Antibody substitutions against a flavin reductase family protein

The target is a flavin reductase family protein from the Terrabacteria group. Its site is a stretch of β-strands carrying both hydrophobic and charged side chains, bordered by loops and the end of a helix.

Target sequence: MPGGAVDTTREFRNAMGRFATGITVVSTQVDGKVHGMTANGFMSVSLSPRLVLVSIREEARIRGLLERSGTYGVSVLSRGHRLVSDHFAGRRGAPPPDGFVELEGVPVVADALTHLAARIVAIHPAGDHLLYLGEVLDFAERQGEPLIFHGGRYRELGAETDARVIWHELSNTWF

Starting antibody Fv: VH: EVQLVESGGGLVQPGGSLRLSCAASGYTSSKGIIHWVRQAPGKGLEWVARVTQDSGDTSYNQKFKGRFTLSVDNSKNTAYLQMNSLRAEDTAVYYCARGTLRWWGQGTLVTVSS VL: DIQMTQSPSSLSASVGDRVTITCRSSQSLSTIVVVNYLHWYQQKPGKAPKLLIYTFSNLKSGVPSRFSGSGSGTDFTLTISSLQPEDFATYFCSQDNFLSSTFGQGTKVEIK

A model of the two together, with the target as the first chain:
Amino acid sequence: MPGGAVDTTREFRNAMGRFATGITVVSTQVDGKVHGMTANGFMSVSLSPRLVLVSIREEARIRGLLERSGTYGVSVLSRGHRLVSDHFAGRRGAPPPDGFVELEGVPVVADALTHLAARIVAIHPAGDHLLYLGEVLDFAERQGEPLIFHGGRYRELGAETDARVIWHELSNTWF
Amino acid sequence: EVQLVESGGGLVQPGGSLRLSCAASGYTSSKGIIHWVRQAPGKGLEWVARVTQDSGDTSYNQKFKGRFTLSVDNSKNTAYLQMNSLRAEDTAVYYCARGTLRWWGQGTLVTVSS
Amino acid sequence: DIQMTQSPSSLSASVGDRVTITCRSSQSLSTIVVVNYLHWYQQKPGKAPKLLIYTFSNLKSGVPSRFSGSGSGTDFTLTISSLQPEDFATYFCSQDNFLSSTFGQGTKVEIK
């Protein structure tokens, strides 16, 4: 491989990888068939109305399916979901052991930490990606530790530090 | 399977008030979106308003703004439609529906008559 | 608000007939910025409306394949390819953009 093009893209990805994220499966259903894609390009956007955003490469198979259905599910993966993450990233992995369930008619990974169903309200082209702004139709969560992505690798959540977050005083900083 | 049950319909005099309830069950949480849609006898469907159950975030058909108010019960998976200053033309079956109007209740009849 | 106009208001048809119902919006339905969605519903007497087709042309799970939706811009069509006895009902189109929803006036399909 020519080193110049790889070095440029890799350098940017390395810089972005310093920002630790969770991992999600973004999913939808078209013609009775569930489609999913592993993504960390997810963010919360607004509390009122409740809005979220997913960033999908324009070449991704799921892109056109999202536009056909008008909806997407977001499943926040737990520490035990590494193989599920690999599976929906197009690597050798395993499908979710308990499959999908529906929330508001939208498929979500049954044993995920967070289930979120969204209706697409705007689509914004953004370079080689499309941004899918979604209004949250419903959500649910359960206890558990997340699967973490950092430095291009799966990680576990570390020990809690001696931190007292006074979230009332930091509400403008935190979502 | 989402289930929705309306209640609170009945006979009321012009100028009166009535509060409708919509209770949801199934794989849903108290964080979903509930709509109200009405249908006058022999007429079509008319969207009234929607509310996000736990946050109370609302959007109204402009036709009803000021007379109809949505609220939520923070103790249960229930939304309310408060209808004030009722008129004969408000006589209708009132349905609640969820999400993208995918699941509907059975409807509750409101009759406004002297 | 976007007004939805259906036609015809009623029609009579026989079992096996091809039936078409049209829906026109007062302005073009956007699919990119502030997405506007078109849906079709079936309502039988004394029953709540039932979703048939969502997001222009997608069949809801369990809806027979004789139902189809088509159209874009301002003009949309529901087609029943071969009318069955259980299809006698009133049909509504709707649009929604999460700020509001509006419905067409309905089309009553009656047995001849």

Nothing here is measured: all structures and outcomes come from computational prediction. Numbering is sequential along each chain. Antibody residues are marked VH or VL, and unmarked residues belong to the target. Each mutant is made from, and compared with, the best design so far, called the template.

Q: Does VL N97Y reduce predicted binding to the target?

A: No, it is predicted to increase it. In CDR-L3, the asparagine has no stable contact, whereas the tyrosine grazes V121. The ring may help cover this hydrophobic side chain, but so faint a contact explains little, especially as VL I32 loses its backbone hydrogen bond with I123. The mutant becomes the template.

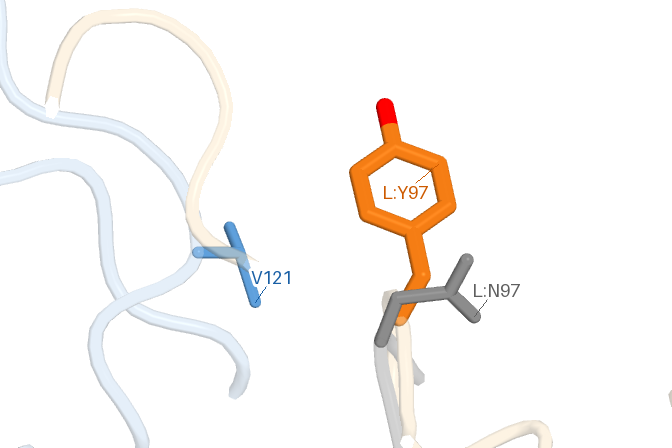
VL N97Y beside V121, with the old side chain gray, the new one orange and target residues blue. In every panel, a dashed line is a polar contact in that particular model; the text goes by what most predictions agree on, which may be fewer bonds.

Q: Rank VH I33V with VL T55S against the template: which is predicted to bind more strongly?

A: The template, by a wide margin. VH I33 in CDR-H1 rests against L137, while the shorter valine only brushes V136 and L137. In CDR-L2, serine keeps the threonine's hydrogen bond to the S69 backbone but loses its close fit there. Each substitution removes a methyl group, and either could account for the drop.

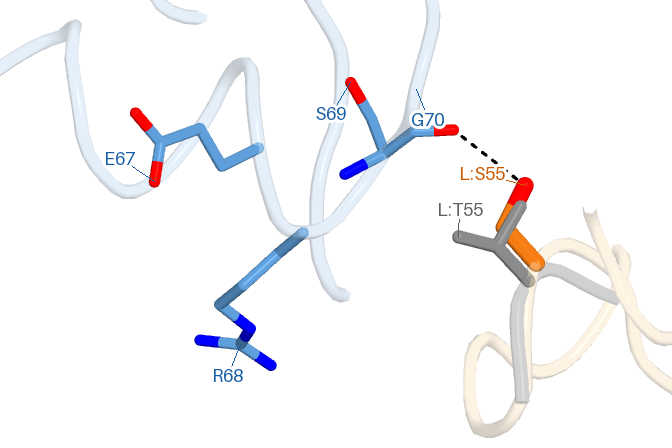
VL T55S with E67, R68, S69 and G70.

Q: Classify VH S55D as affinity-enhancing, affinity-reducing or neutral in the model.

A: Strongly affinity-reducing, as modelled. This CDR-H2 serine lies at the fringe of the target's R50, where an acid might seem welcome, although VH D54 already pairs with that arginine. The mutant cannot be placed reliably on the target, so contacts offer no explanation. The template stays.

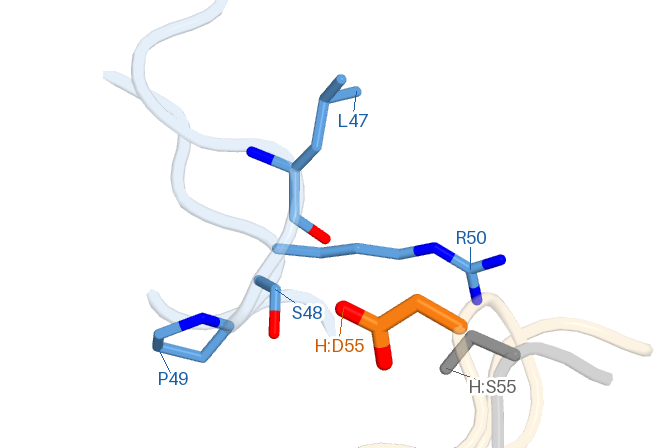
VH S55D, overlaid on the template's pose, near L47, S48, P49 and the target's R50.

Q: Does VH I33W with VL D96F reduce predicted binding?

A: Yes, the predicted loss is large, and the pair is dropped. In the template, VH I33 meets L137 and VL D96 in CDR-L3 forms a salt bridge with R119. The mutant's pose is too uncertain to read. Tryptophan may be too bulky, and phenylalanine cannot balance an arginine's charge, but their effects are not separated.

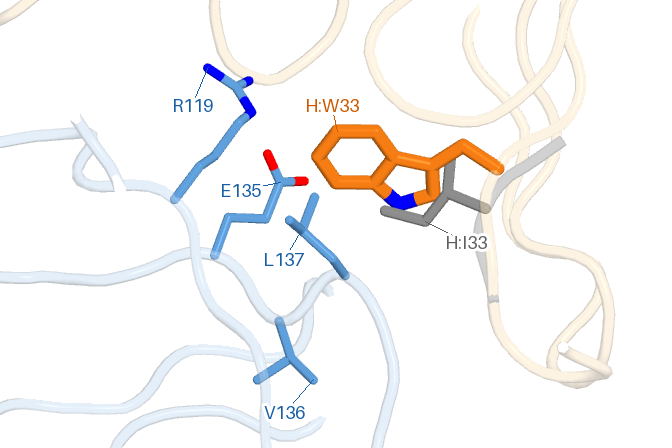
VH I33W with R119, E135, V136 and L137.

Q: Which is expected to bind more strongly, the template or VH D57E with VL Y37S?

A: The mutant appears stronger. The longer acid in CDR-H2 keeps the hydrogen bond to S48 and now also lies against S48 and P49. In CDR-L1, serine gives up the tyrosine's hydrogen bonds to the G70 and I120 backbones and its packing there, and only skims R119. VL D96 gains a backbone hydrogen bond to R119. Extra reach in VH or extra room near R119 could be responsible, and both substitutions enter the template.

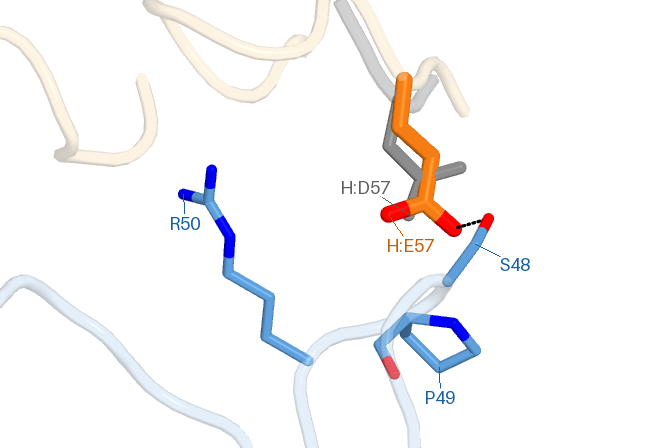
VH D57E with S48, P49 and the target's R50.

Q: Is VL Y54R predicted to enhance affinity, reduce it or be neutral?

A: It is predicted to reduce affinity, so the tyrosine stays. This framework residue lightly touches Q29 and S69, and arginine makes similarly faint contact with R68 through T71. Elsewhere, VH E57 loses P49, VL V35 loses I120, and VL D96 loses its backbone bond to R119. A positive charge near R68 may nudge the whole interface.

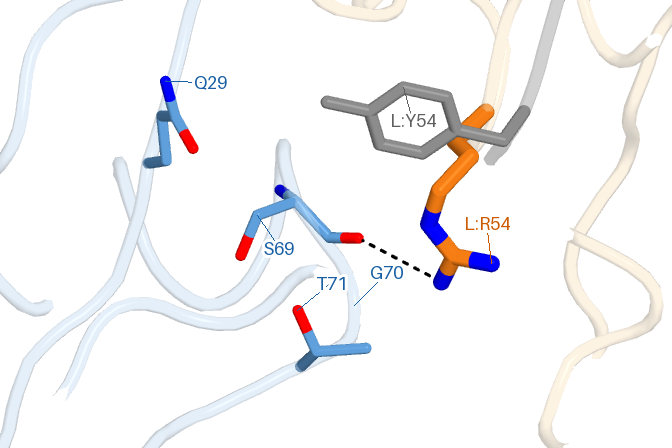
VL Y54R with Q29, S69, G70 and T71.

Q: Does VL V33A with VL N58H weaken modelled binding?

A: Yes, modelled binding falls, and neither is kept. Alanine in CDR-L1 retains the backbone bond with I123, and histidine in CDR-L2 retains both the hydrogen bond and the packing at R68, so local contacts do not explain it. Farther off, VL V35 leaves I120, VL D96 loses its backbone bond to R119, and VH R50 moves close to the like-charged R119.

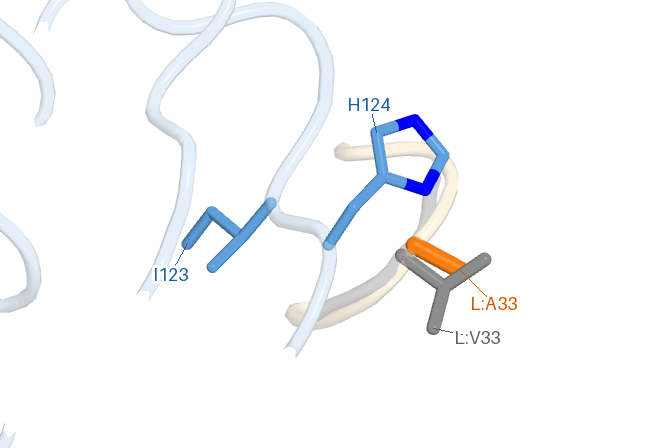
VL V33A with I123 and H124.

Q: Rank VH W103K with VL V35I against the template for predicted binding.

A: The template is predicted to bind more strongly. VH W103, at the end of CDR-H3, lies against E104, but lysine finds no lasting contact despite its complementary charge. In CDR-L1, isoleucine keeps the valine's contacts along I120 to I123 and adds a backbone hydrogen bond to R119. However, VH E57 loses P49 and VL I32 loses I123. Removing the broad ring is a plausible cause, though it is not tested alone.

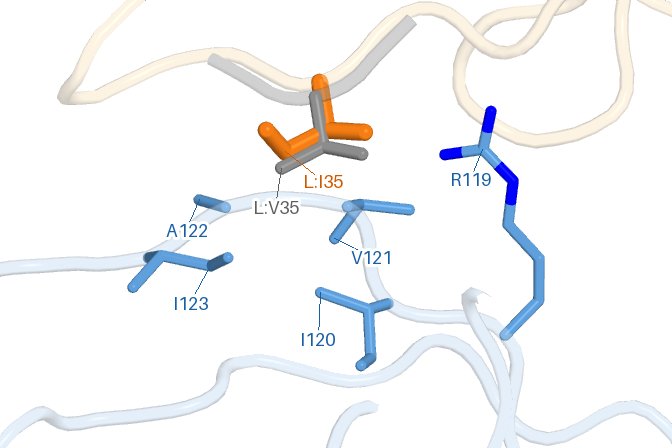
VL V35I along R119 to I123.

Q: How does the model classify VL V35P with VL S37Y: enhancing, reducing or neutral for affinity?

A: Strongly affinity-reducing in prediction. VL V35 pairs backbone to backbone with V121. Proline, which has no amide hydrogen, loses that bond and the contacts with V121 and A122. The restored tyrosine again bonds to the G70 and I120 backbones. Broken strand pairing is a likely cause, but the tyrosine may contribute. The template is unchanged.

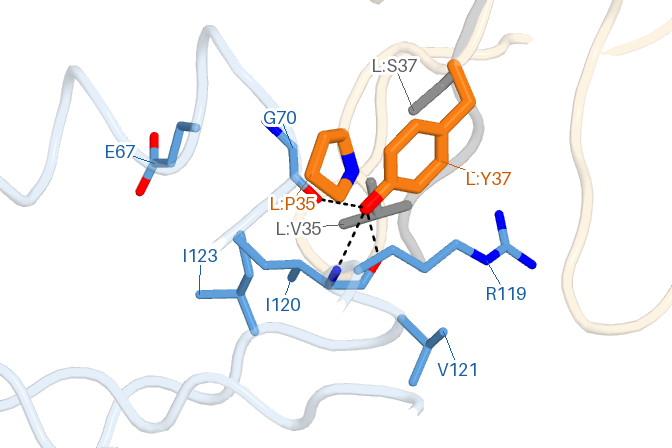
VL V35P and VL S37Y with E67, G70, R119, I120, V121 and I123, the template overlaid on the mutant's pose.

Q: Does VL I32G with VL D96E reduce expected binding?

A: No, expected binding rises. Glycine gives up the isoleucine's contact with I123, but neighboring VL V33 now settles against I123 and H124. Glutamate keeps the salt bridge and backbone bond to R119 and adds packing along it, while VL Y97 closes onto V121. A more flexible CDR-L1, a longer acid, or both may improve the fit. This mutant is the new template.

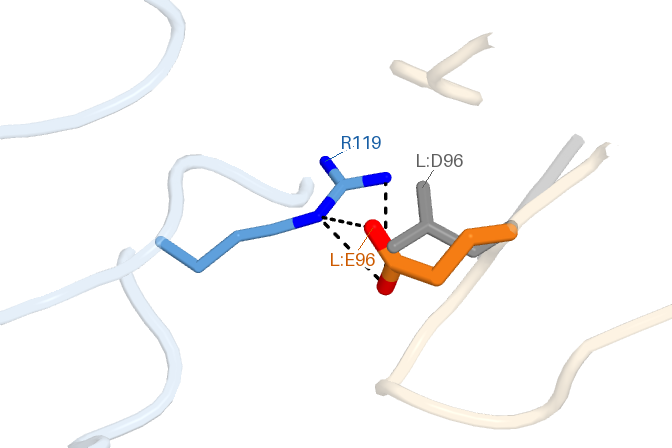
VL D96E beside R119.

Q: Which has the stronger predicted binding, VH R50K with VL E96K or the template?

A: The template, by far. The CDR-H2 lysine preserves the salt bridge to E135 but sits close to R119. VL K96 still lies along R119 but can no longer form a salt bridge, and VL V35 and VL S37 lose their hydrogen bonds to it. Surrounding this arginine with positive charge probably costs binding, though neither lysine can be singled out.

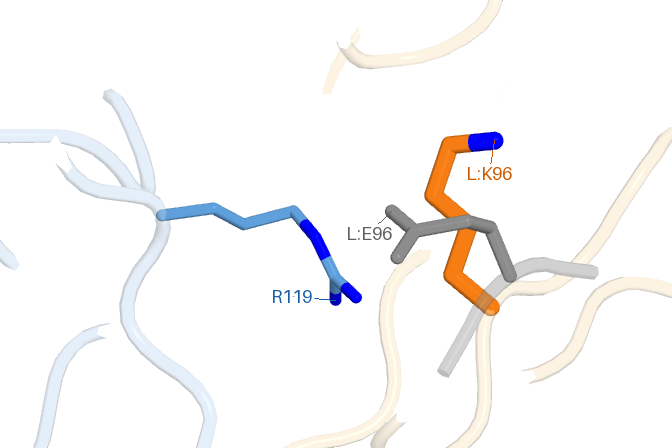
VL E96K beside R119.

Q: Classify the predicted effect of VH T100D on affinity: enhancing, reducing or neutral?

A: The prediction is affinity-reducing, and the threonine stays. This CDR-H3 residue trades its contact with L137 for packing and a salt bridge with R119. Meanwhile, VH R50 draws near R119, VL V35 loses its bond to it, and VL V33 and VH R102 lose their packing. With VL E96 already serving R119, another acid seems not to repay the rearrangement.

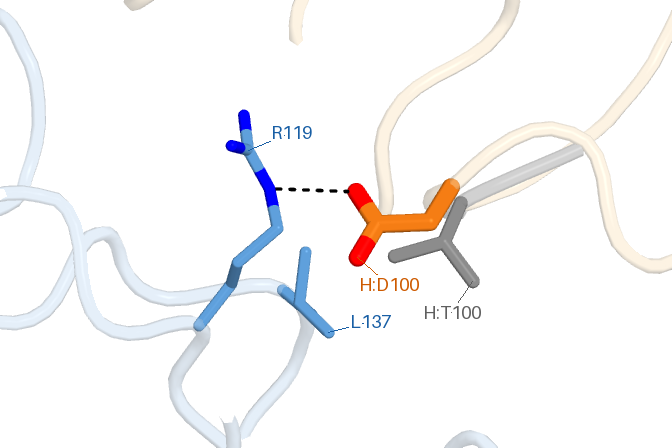
VH T100D with R119 and L137.

Q: Does VH G32P with VH I33Y reduce binding in the model?

A: Yes, predicted binding drops sharply, and the template stands. In CDR-H1, the glycine and isoleucine only skim the E135 to D138 stretch. Proline stays in faint contact with D138, while tyrosine bonds to the V136 backbone and presses on L137. But VH R50 loses its salt bridge with E135, and VH R98 loses those with E104 and D138. A stiffer, bulkier loop may displace these charge pairs.

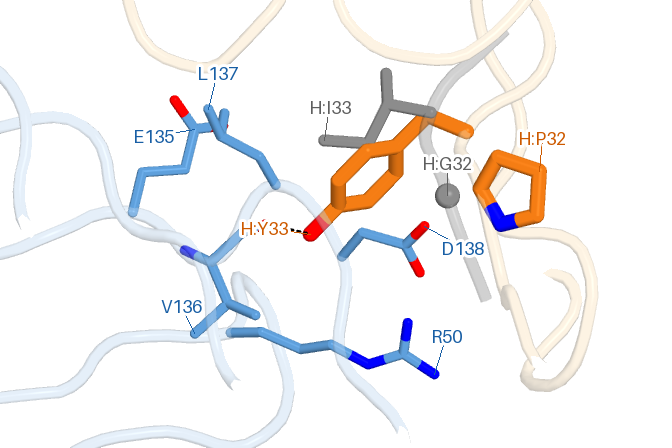
VH G32P and VH I33Y with the target's R50 and E135 to D138.

Q: Rank VH I33V with VL V35I against the template: which should bind more strongly?

A: The template is predicted to be much stronger. VH V33 remains in light contact with V136 and L137 but no longer reaches E135. VL I35 keeps its backbone bonds but loses I120, while VL V33 loses its packing with I123 and VL Y97 with V121. These modest shifts hardly explain so large a fall. Both substitutions appear in earlier weaker mutants, but never alone.

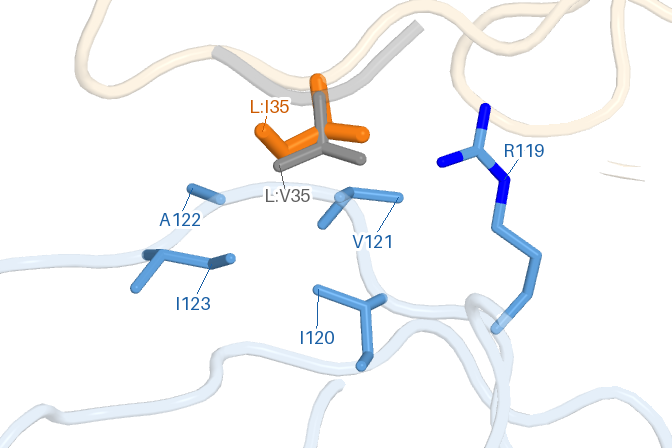
VL V35I with R119, I120, V121, A122 and I123.

Q: Is VH R102N modelled as affinity-enhancing, affinity-reducing or neutral?

A: Affinity-reducing, in the model. The CDR-H3 arginine lies against G105, whereas the shorter asparagine just grazes E104. VL V33 loses its packing with I123, and VL V35 loses I120 and its bond to R119. The arginine's length, and perhaps its charge beside an acidic loop, may steady the pose. The template is retained.

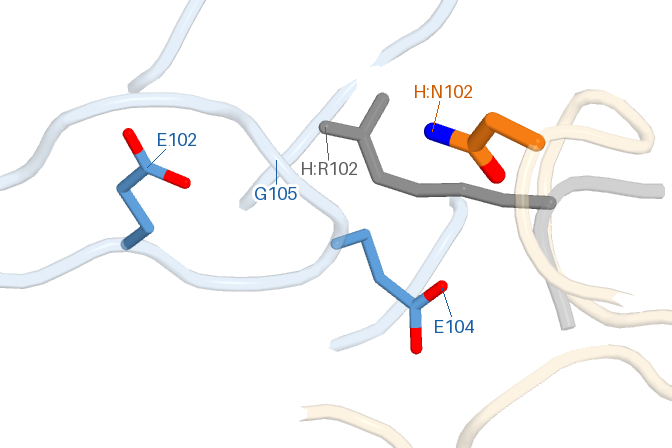
VH R102N with E102, E104 and G105.

The best design carries VH D57E and VL I32G, Y37S, D96E and N97Y. It is predicted to bind far better than the starting antibody, and its modelled interface is confident.

Final sequence: VH: EVQLVESGGGLVQPGGSLRLSCAASGYTSSKGIIHWVRQAPGKGLEWVARVTQDSGETSYNQKFKGRFTLSVDNSKNTAYLQMNSLRAEDTAVYYCARGTLRWWGQGTLVTVSS VL: DIQMTQSPSSLSASVGDRVTITCRSSQSLSTGVVVNSLHWYQQKPGKAPKLLIYTFSNLKSGVPSRFSGSGSGTDFTLTISSLQPEDFATYFCSQEYFLSSTFGQGTKVEIK

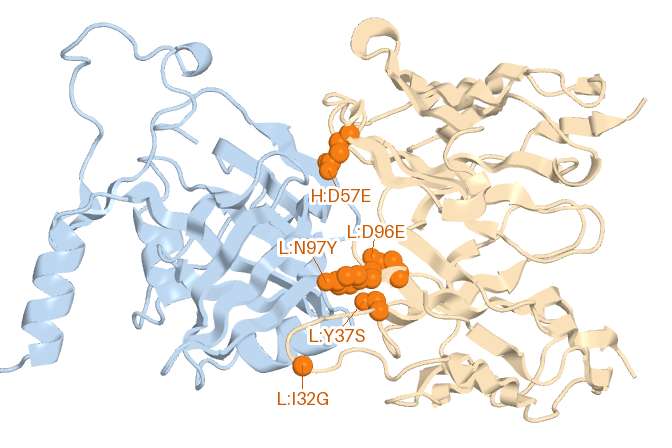
The final complex, with the target pale blue, the antibody pale orange and the side chains that differ from the start as orange spheres.

The predictions favor a binder that follows the target's R119 to H124 strand, with valines at VL 33 and 35 supplying backbone bonds and hydrophobic cover, and aromatics at VL 97 and 98 over V121. R119 is best served by an acid at VL 96, glutamate in the best design, with a small serine nearby at VL 37.

Around that core, the favored design pairs VH R50 with E135, VH R98 with E104 and D138, and VH D54 with the target's R50. VH E57 reaches S48 and P49, VH T100 covers L137, and the large VH R102 and VH W103 lie against G105 and E104. VL T55 and VL N58 bond to the backbone at S69 and R68.

The predictions argue against positive charge crowding R119, proline at VL 35, arginine at VL 54 and added acids at VH 55 or VH 100. Isoleucine is the safest choice at VH 33, since every mutant replacing it fares far worse, though always alongside another substitution. A new hydrogen bond or salt bridge is not favored when it comes at the expense of the surrounding fit.